A tyrosine sits at the center of this site on the DUF1311 domain-containing protein from Betaproteobacteria. With a neighboring phenylalanine it forms an aromatic patch on a helical surface, surrounded by charged side chains.

The target sequence is: MKTVALAGWVMTLLIAPVGAQTGTAASRQAELEAEALKNCEANQTSLNLCSFHRYKKGDAELNRTYQAQLARMTSKVDAQRYREAQRAWLKYAEADCLFRNGPREDSGTIWPLLQNTCLAEHTEARLRILQQYLNCTQDGCPGQ

The starting design, a helical minibinder of 87 residues, is: MSRKDREELIKLAEAFAEAAENGDEIEMAQLLFEIKRFLRMYIDDDNSELKRQYEKLEGAKSEEEAYRFLEEFLQKLKADDDDDKKR

The binder lays its second helix across that tyrosine, target Y55. All structures and changes in binding here come from a computer's assessment of predicted interfaces, not from measurement. Each round makes substitutions in the best design so far, the incumbent, and is compared with it.

Round 1 substitutes R to Q at position 40 of the binder, where the arginine forms a salt bridge with target D59 and a hydrogen bond with target N63. The variant ranks lower. Glutamine keeps the hydrogen bond but has no charge to offer D59, and binder M41 loses a backbone hydrogen bond to target R87. The missing charge pair is the likely cost.

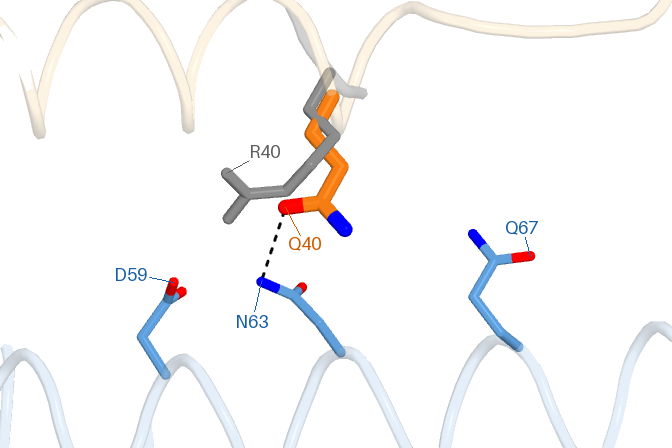
R to Q at position 40, with the old side chain in gray, the new one in orange, and target D59, N63 and Q67 in blue. Dashes in these pictures mark polar contacts in a single prediction; a bond that most other predictions lack is treated as absent in the text.

Round 2 tries E to L at position 25, early in the second helix, where the glutamate pairs with target R28. Predicted affinity hardly moves. Leucine only grazes target R28 and Q29, which suggests that this salt bridge at the edge of the site is worth little.

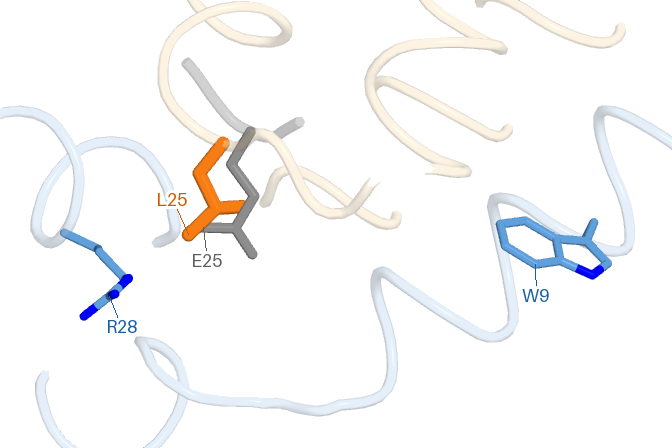
E to L at position 25, with target W9 and R28.

Round 3 combines E to N at position 27 with E to P at position 34. Both glutamates form salt bridges with target R104. The design comes out far behind in the prediction. Both bridges vanish, as do contacts with target L49 and N116. Proline lacks the backbone NH that a helix needs and may distort the main binding helix, though its effect cannot be separated from the loss of charge.

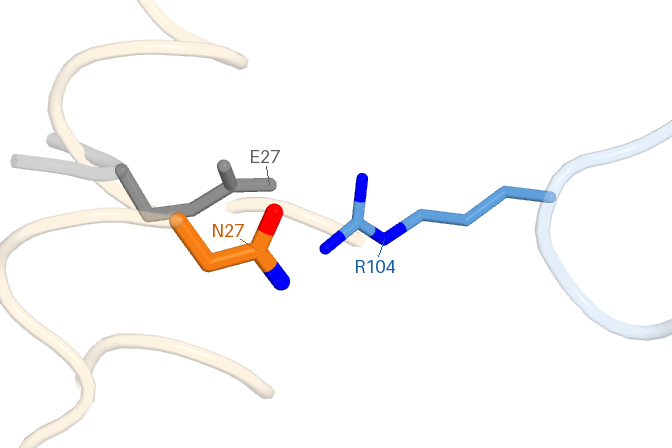
E to N at position 27, with target R104.

Round 4 makes F to R at position 33 and Y to D at position 42. The phenylalanine nestles among target F52, Y55, K56 and D59, while the tyrosine rests on target R87 and hydrogen-bonds to K91. The pair is computed to be highly unfavorable. No reliable binding arrangement emerges, so there are no new contacts to read. Trading two packed rings for charges plausibly removes too much nonpolar contact.

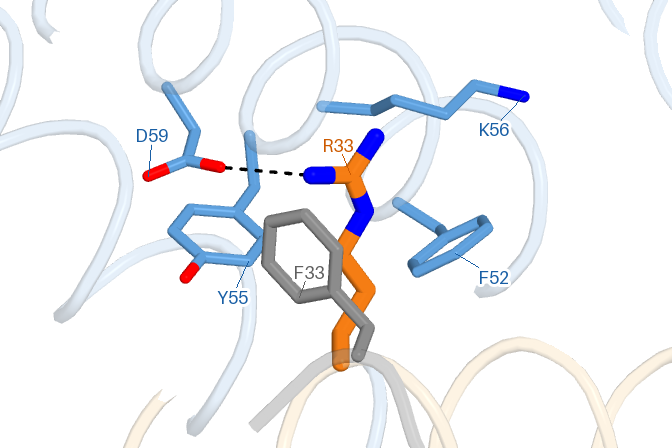
F to R at position 33, with target F52, Y55, K56 and D59.

Round 5 joins A to Y at position 29, which touches target Q29, with R to S at position 40, the partner of target D59 and N63. This is expected to reduce affinity sharply. The tyrosine adds contacts with target F52 and K56, but the serine holds on to nothing. Losing the arginine is a likely cause, as in round 1, although the bulky ring may also displace the helix.

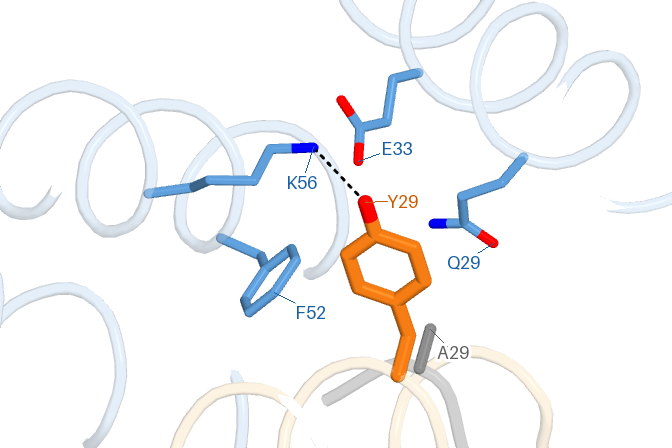
A to Y at position 29, with target Q29, E33, F52 and K56.

Round 6 tests A to W at position 20, a first-helix site with no lasting target contact, and K to N at position 61, a loop site that brushes target G23 and T24. The variant ranks about level with the incumbent, still the starting design. Neither new residue engages the target, which probably explains the tie.

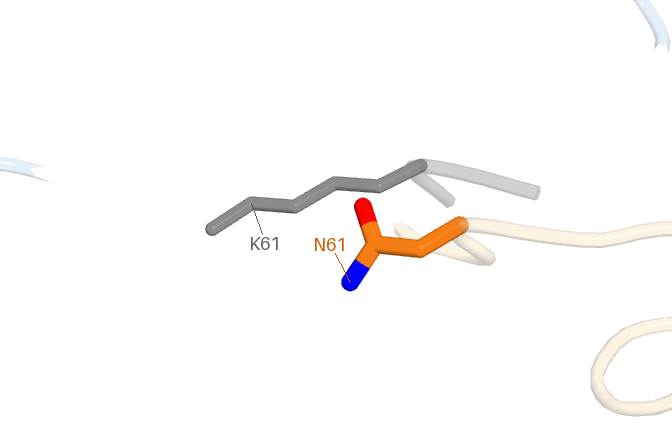
K to N at position 61, with no target residue near enough to draw.

Round 7 makes K to E at position 4 and I to F at position 10. Both lie in the first helix, and neither has a stable partner on the target. The design comes out ahead in the prediction and becomes the incumbent. The new side chains find no partner either, so direct contacts do not explain the gain. The binder settles differently, perhaps through altered charge or internal packing, and neither substitution can be credited alone.

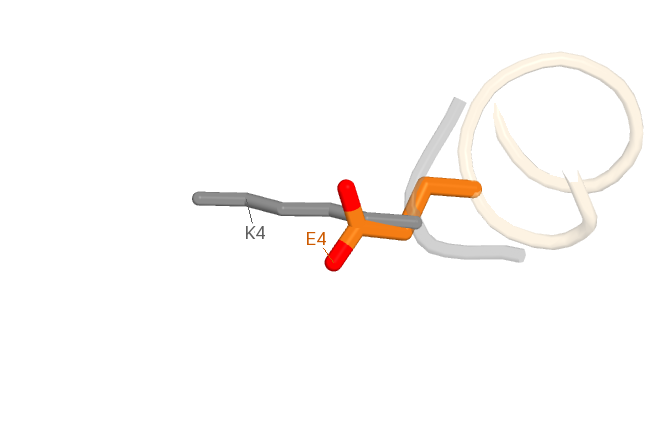
K to E at position 4, with no target residue within drawing range.

Round 8 substitutes M to Y at position 41, near the end of the second helix. The methionine lies against target Q86 and L90 and has a backbone hydrogen bond with R87. The change is expected to enhance affinity and is carried forward. Tyrosine keeps those contacts and also reaches target Y66. As the binder shifts, its I26 meets target L32 and its E64 meets target G19, while its L31 and D45 lose their partners. The broader ring may help, as may the new seating.

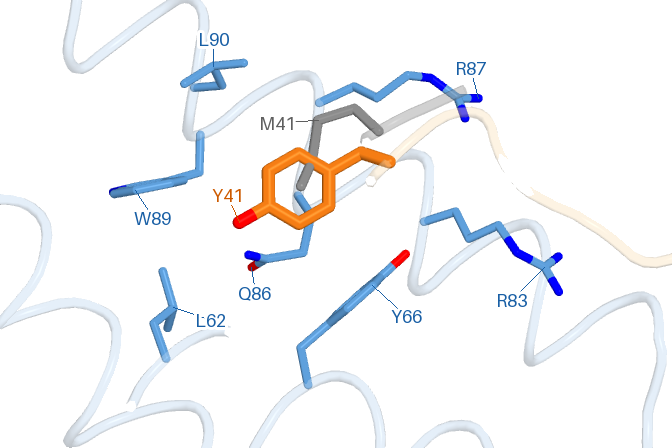
M to Y at position 41, among target residues including Y66, Q86, R87 and L90.

Round 9 pairs D to W at position 5, which forms a salt bridge with target K91, and M to Y at position 28, which has no regular contact. The variant ranks lower. Neither ring finds a place on the target, and contacts rearrange around binder D44. The lost bridge could be responsible, but so could the added bulk.

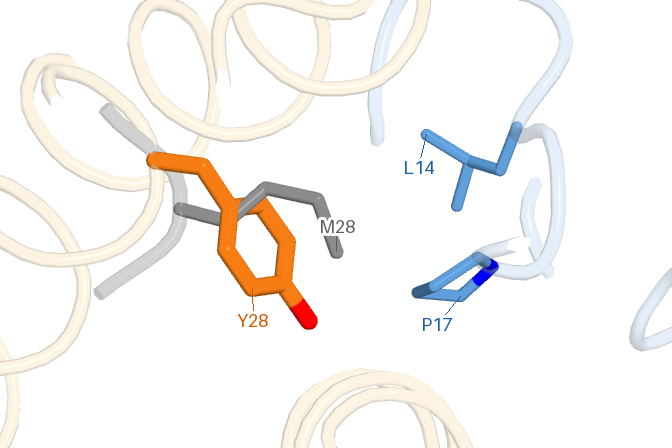
M to Y at position 28, with target L14 and P17.

Round 10 makes I to V at position 26, which touches target L32 and L49, and F to Y at position 33, on the aromatic patch. The combination is computed to be unfavorable. Valine retains only L49, while tyrosine keeps the ring contacts and adds a hydrogen bond to target D59. Thinner packing or the cost of burying a hydroxyl might account for this. Either way, an extra hydrogen bond does not guarantee a gain.

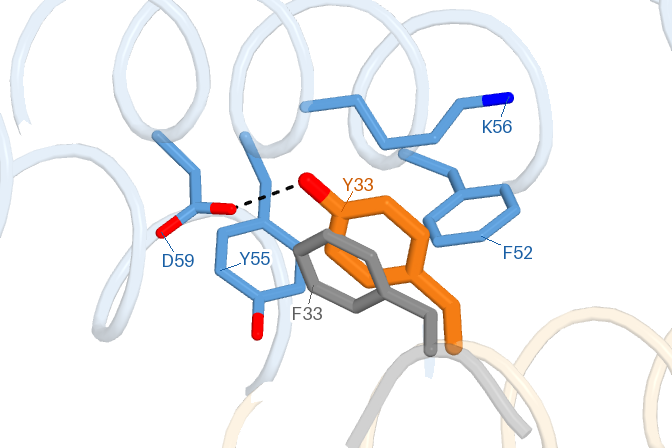
F to Y at position 33, with target F52, Y55, K56 and D59.

Round 11 tries F to H at position 33, on the same patch, with S to T at position 62, a loop residue without a target partner. Predicted affinity is essentially unchanged. Histidine preserves the phenylalanine's contacts and hydrogen-bonds to target D59, while threonine stays unengaged. A smaller, more polar ring seems able to do the job.

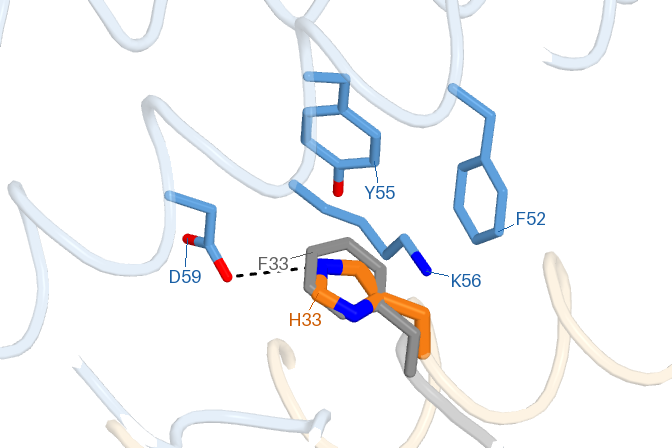
F to H at position 33, with target F52, Y55, K56 and D59.

Round 12 repeats F to H at position 33, now with Y to L at position 67, a fourth-helix residue that makes no persistent target contact. The result is again a tie in the ranking. Histidine sits as before and leucine gains no partner. Binder I26 leaves target L32, and binder R40 loses its hydrogen bond to target N63, so neither interaction appears essential.

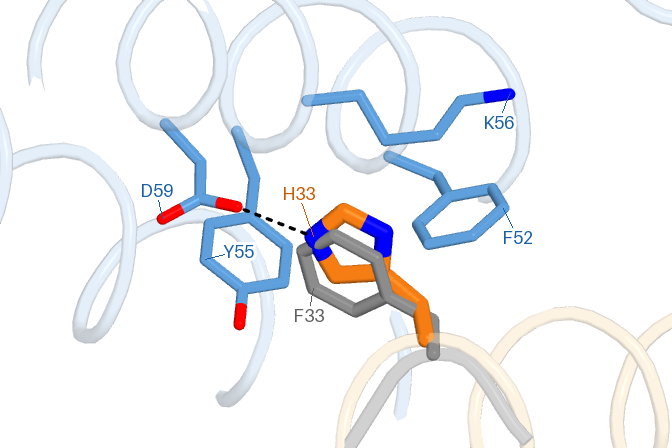
F to H at position 33 in this variant, beside target F52, Y55, K56 and D59.

Round 13 makes E to Q at position 21, which has no settled contact, and R to I at position 68, which skims target I15. The pair is computed to be neutral. Neither replacement engages the target. Binder E64 slips away from target G19 at no evident cost, suggesting that this contact is minor.

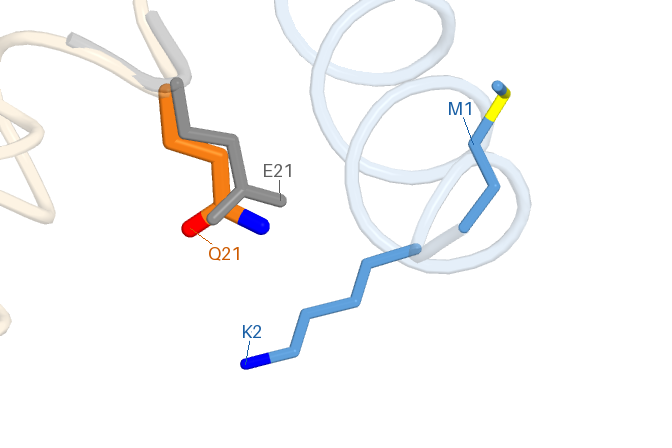
E to Q at position 21, with target M1 and K2.

Round 14 substitutes E to Q at position 25, the salt-bridge partner of target R28. Little change in affinity is expected. Glutamine lies against R28 and hydrogen-bonds to it. Taken with the leucine of round 2, this implies that the position does not need a negative charge.

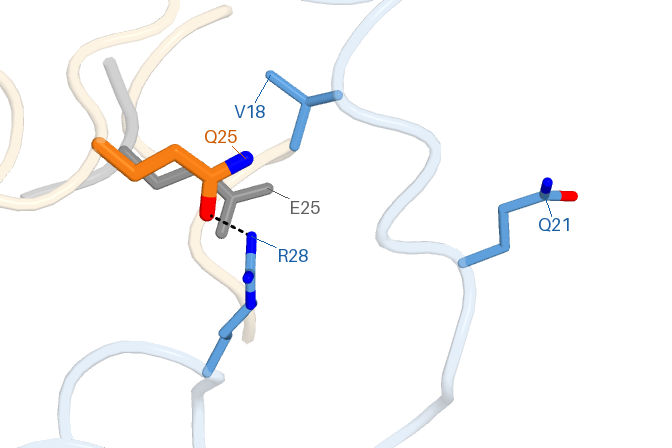
E to Q at position 25, with target V18, Q21 and R28.

Round 15 tests F to W at position 10, where the phenylalanine has no firm contact with the target. The variant ranks alongside the incumbent. The larger ring reaches target V10, but this contact near the target's N-terminus apparently adds little.

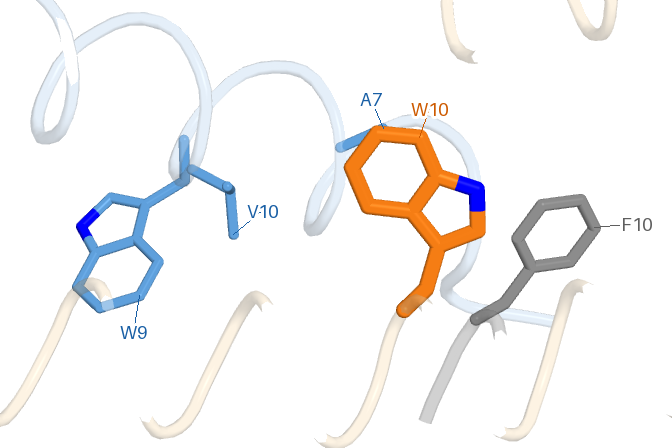
F to W at position 10, with target A7, W9 and V10.

Round 16 combines E to A at position 27, which pairs with target R104, and E to R at position 64, which rests on target G19. The design comes out even in the prediction. Alanine scarcely reaches R104, and arginine finds no partner. The bridge from position 27 thus looks dispensable, which points toward the substitution at position 34 as the larger problem in round 3.

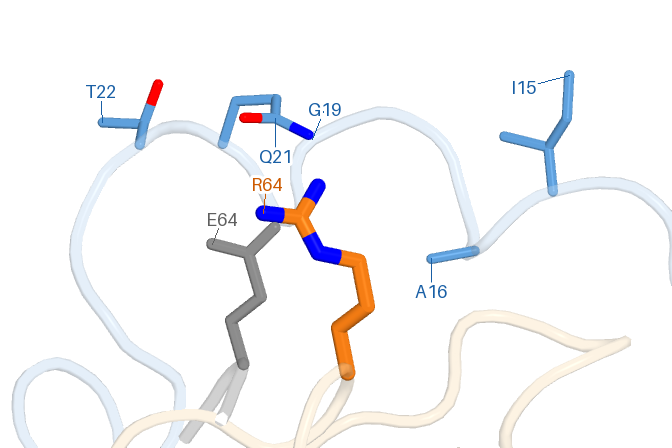
E to R at position 64, with target I15, A16, G19, Q21 and T22.

Round 17 makes A to R at position 20, which lightly touches target L14, and I to L at position 26, which sits against target L32 and L49. The ranking stays about the same. Arginine makes no lasting contact, and leucine only brushes target Q29 and L49. Since looser packing is tolerated here, lost packing by valine is a doubtful explanation for round 10.

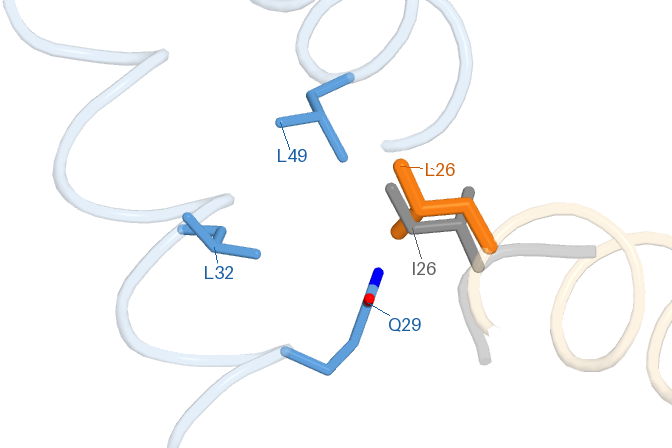
I to L at position 26, with target Q29, L32 and L49.

Round 18 substitutes Y to D at position 41, where the ring contacts target Y66, Q86 and L90. The change is computed to be roughly neutral. Aspartate gives up those contacts but keeps the backbone hydrogen bond and lies against target R87, while binder L31 regains target R104. A negative charge beside an arginine may compensate, so the gain in round 8 need not reflect a demand for a ring.

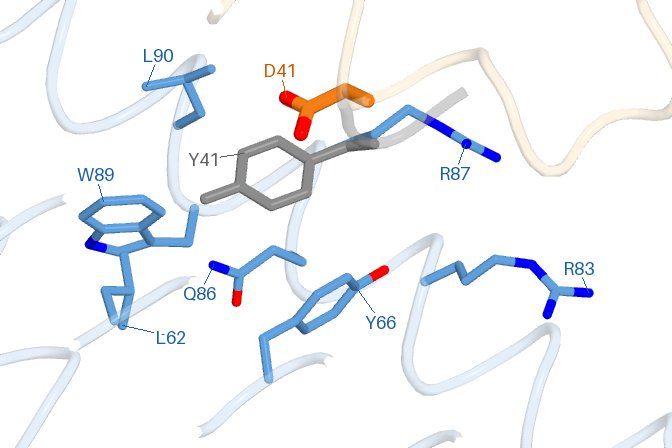
Y to D at position 41, among target residues including Y66, Q86, R87 and L90.

Round 19 tries E to S at position 14, a first-helix residue with no consistent target contact. Modelled affinity holds steady. Serine just grazes target L6, probably too lightly to matter.

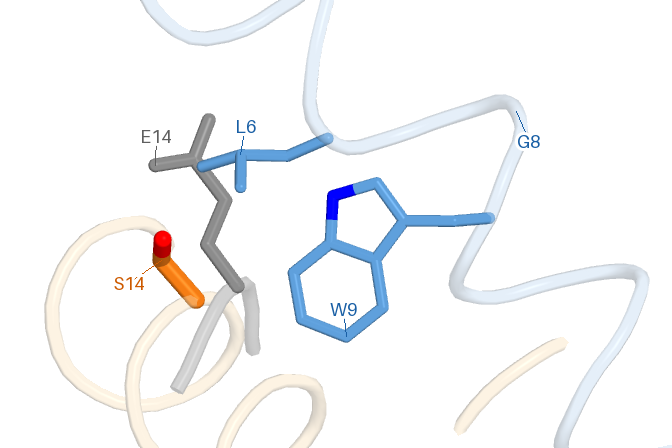
E to S at position 14, with target L6, G8 and W9.

The best design overall is the incumbent from round 8, carrying K to E at position 4, I to F at position 10 and M to Y at position 41. It ranks higher than the start, and its interface is predicted with confidence.

Its sequence is: MSREDREELFKLAEAFAEAAENGDEIEMAQLLFEIKRFLRYYIDDDNSELKRQYEKLEGAKSEEEAYRFLEEFLQKLKADDDDDKKR

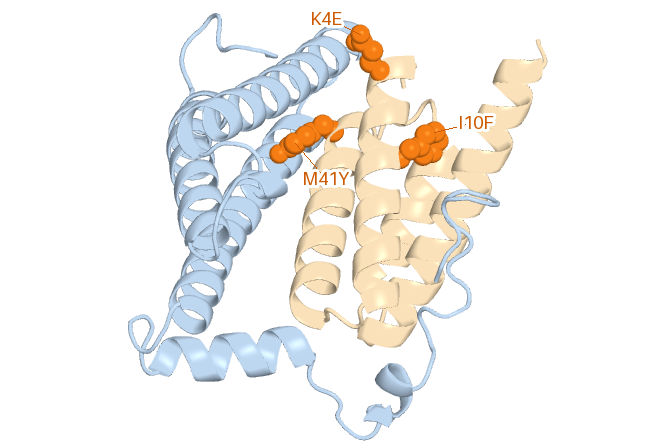
The whole final complex, with the target in pale blue, the binder in pale orange, and the side chains that differ from the start as orange spheres.

Against this target, the predictions favor an unbroken second helix with a ring at binder position 33, facing target F52, Y55, K56 and D59. Phenylalanine and histidine both serve, whereas tyrosine and arginine appear only in pairs that rank lower. Arginine is favored at position 40, probably for its salt bridge with target D59. Binder E34 and R37 also contact target Y55, and binder Y42 rests on target R87, though none is tested alone. At position 41, tyrosine outranks methionine and aspartate does about as well as tyrosine, so either packing toward target Y66 or a charge beside target R87 seems to suit.

The edges are more forgiving: the binder's salt bridges from positions 25 and 27 can go at little predicted cost. Its E4 and F10 are favored as a pair, despite having no stable target contact. The predictions argue against giving up binder R40 and, with the caution owed to paired substitutions, against a proline in the binding helix, charges replacing the rings at positions 33 and 42, and bulky aromatics at positions 5 and 28.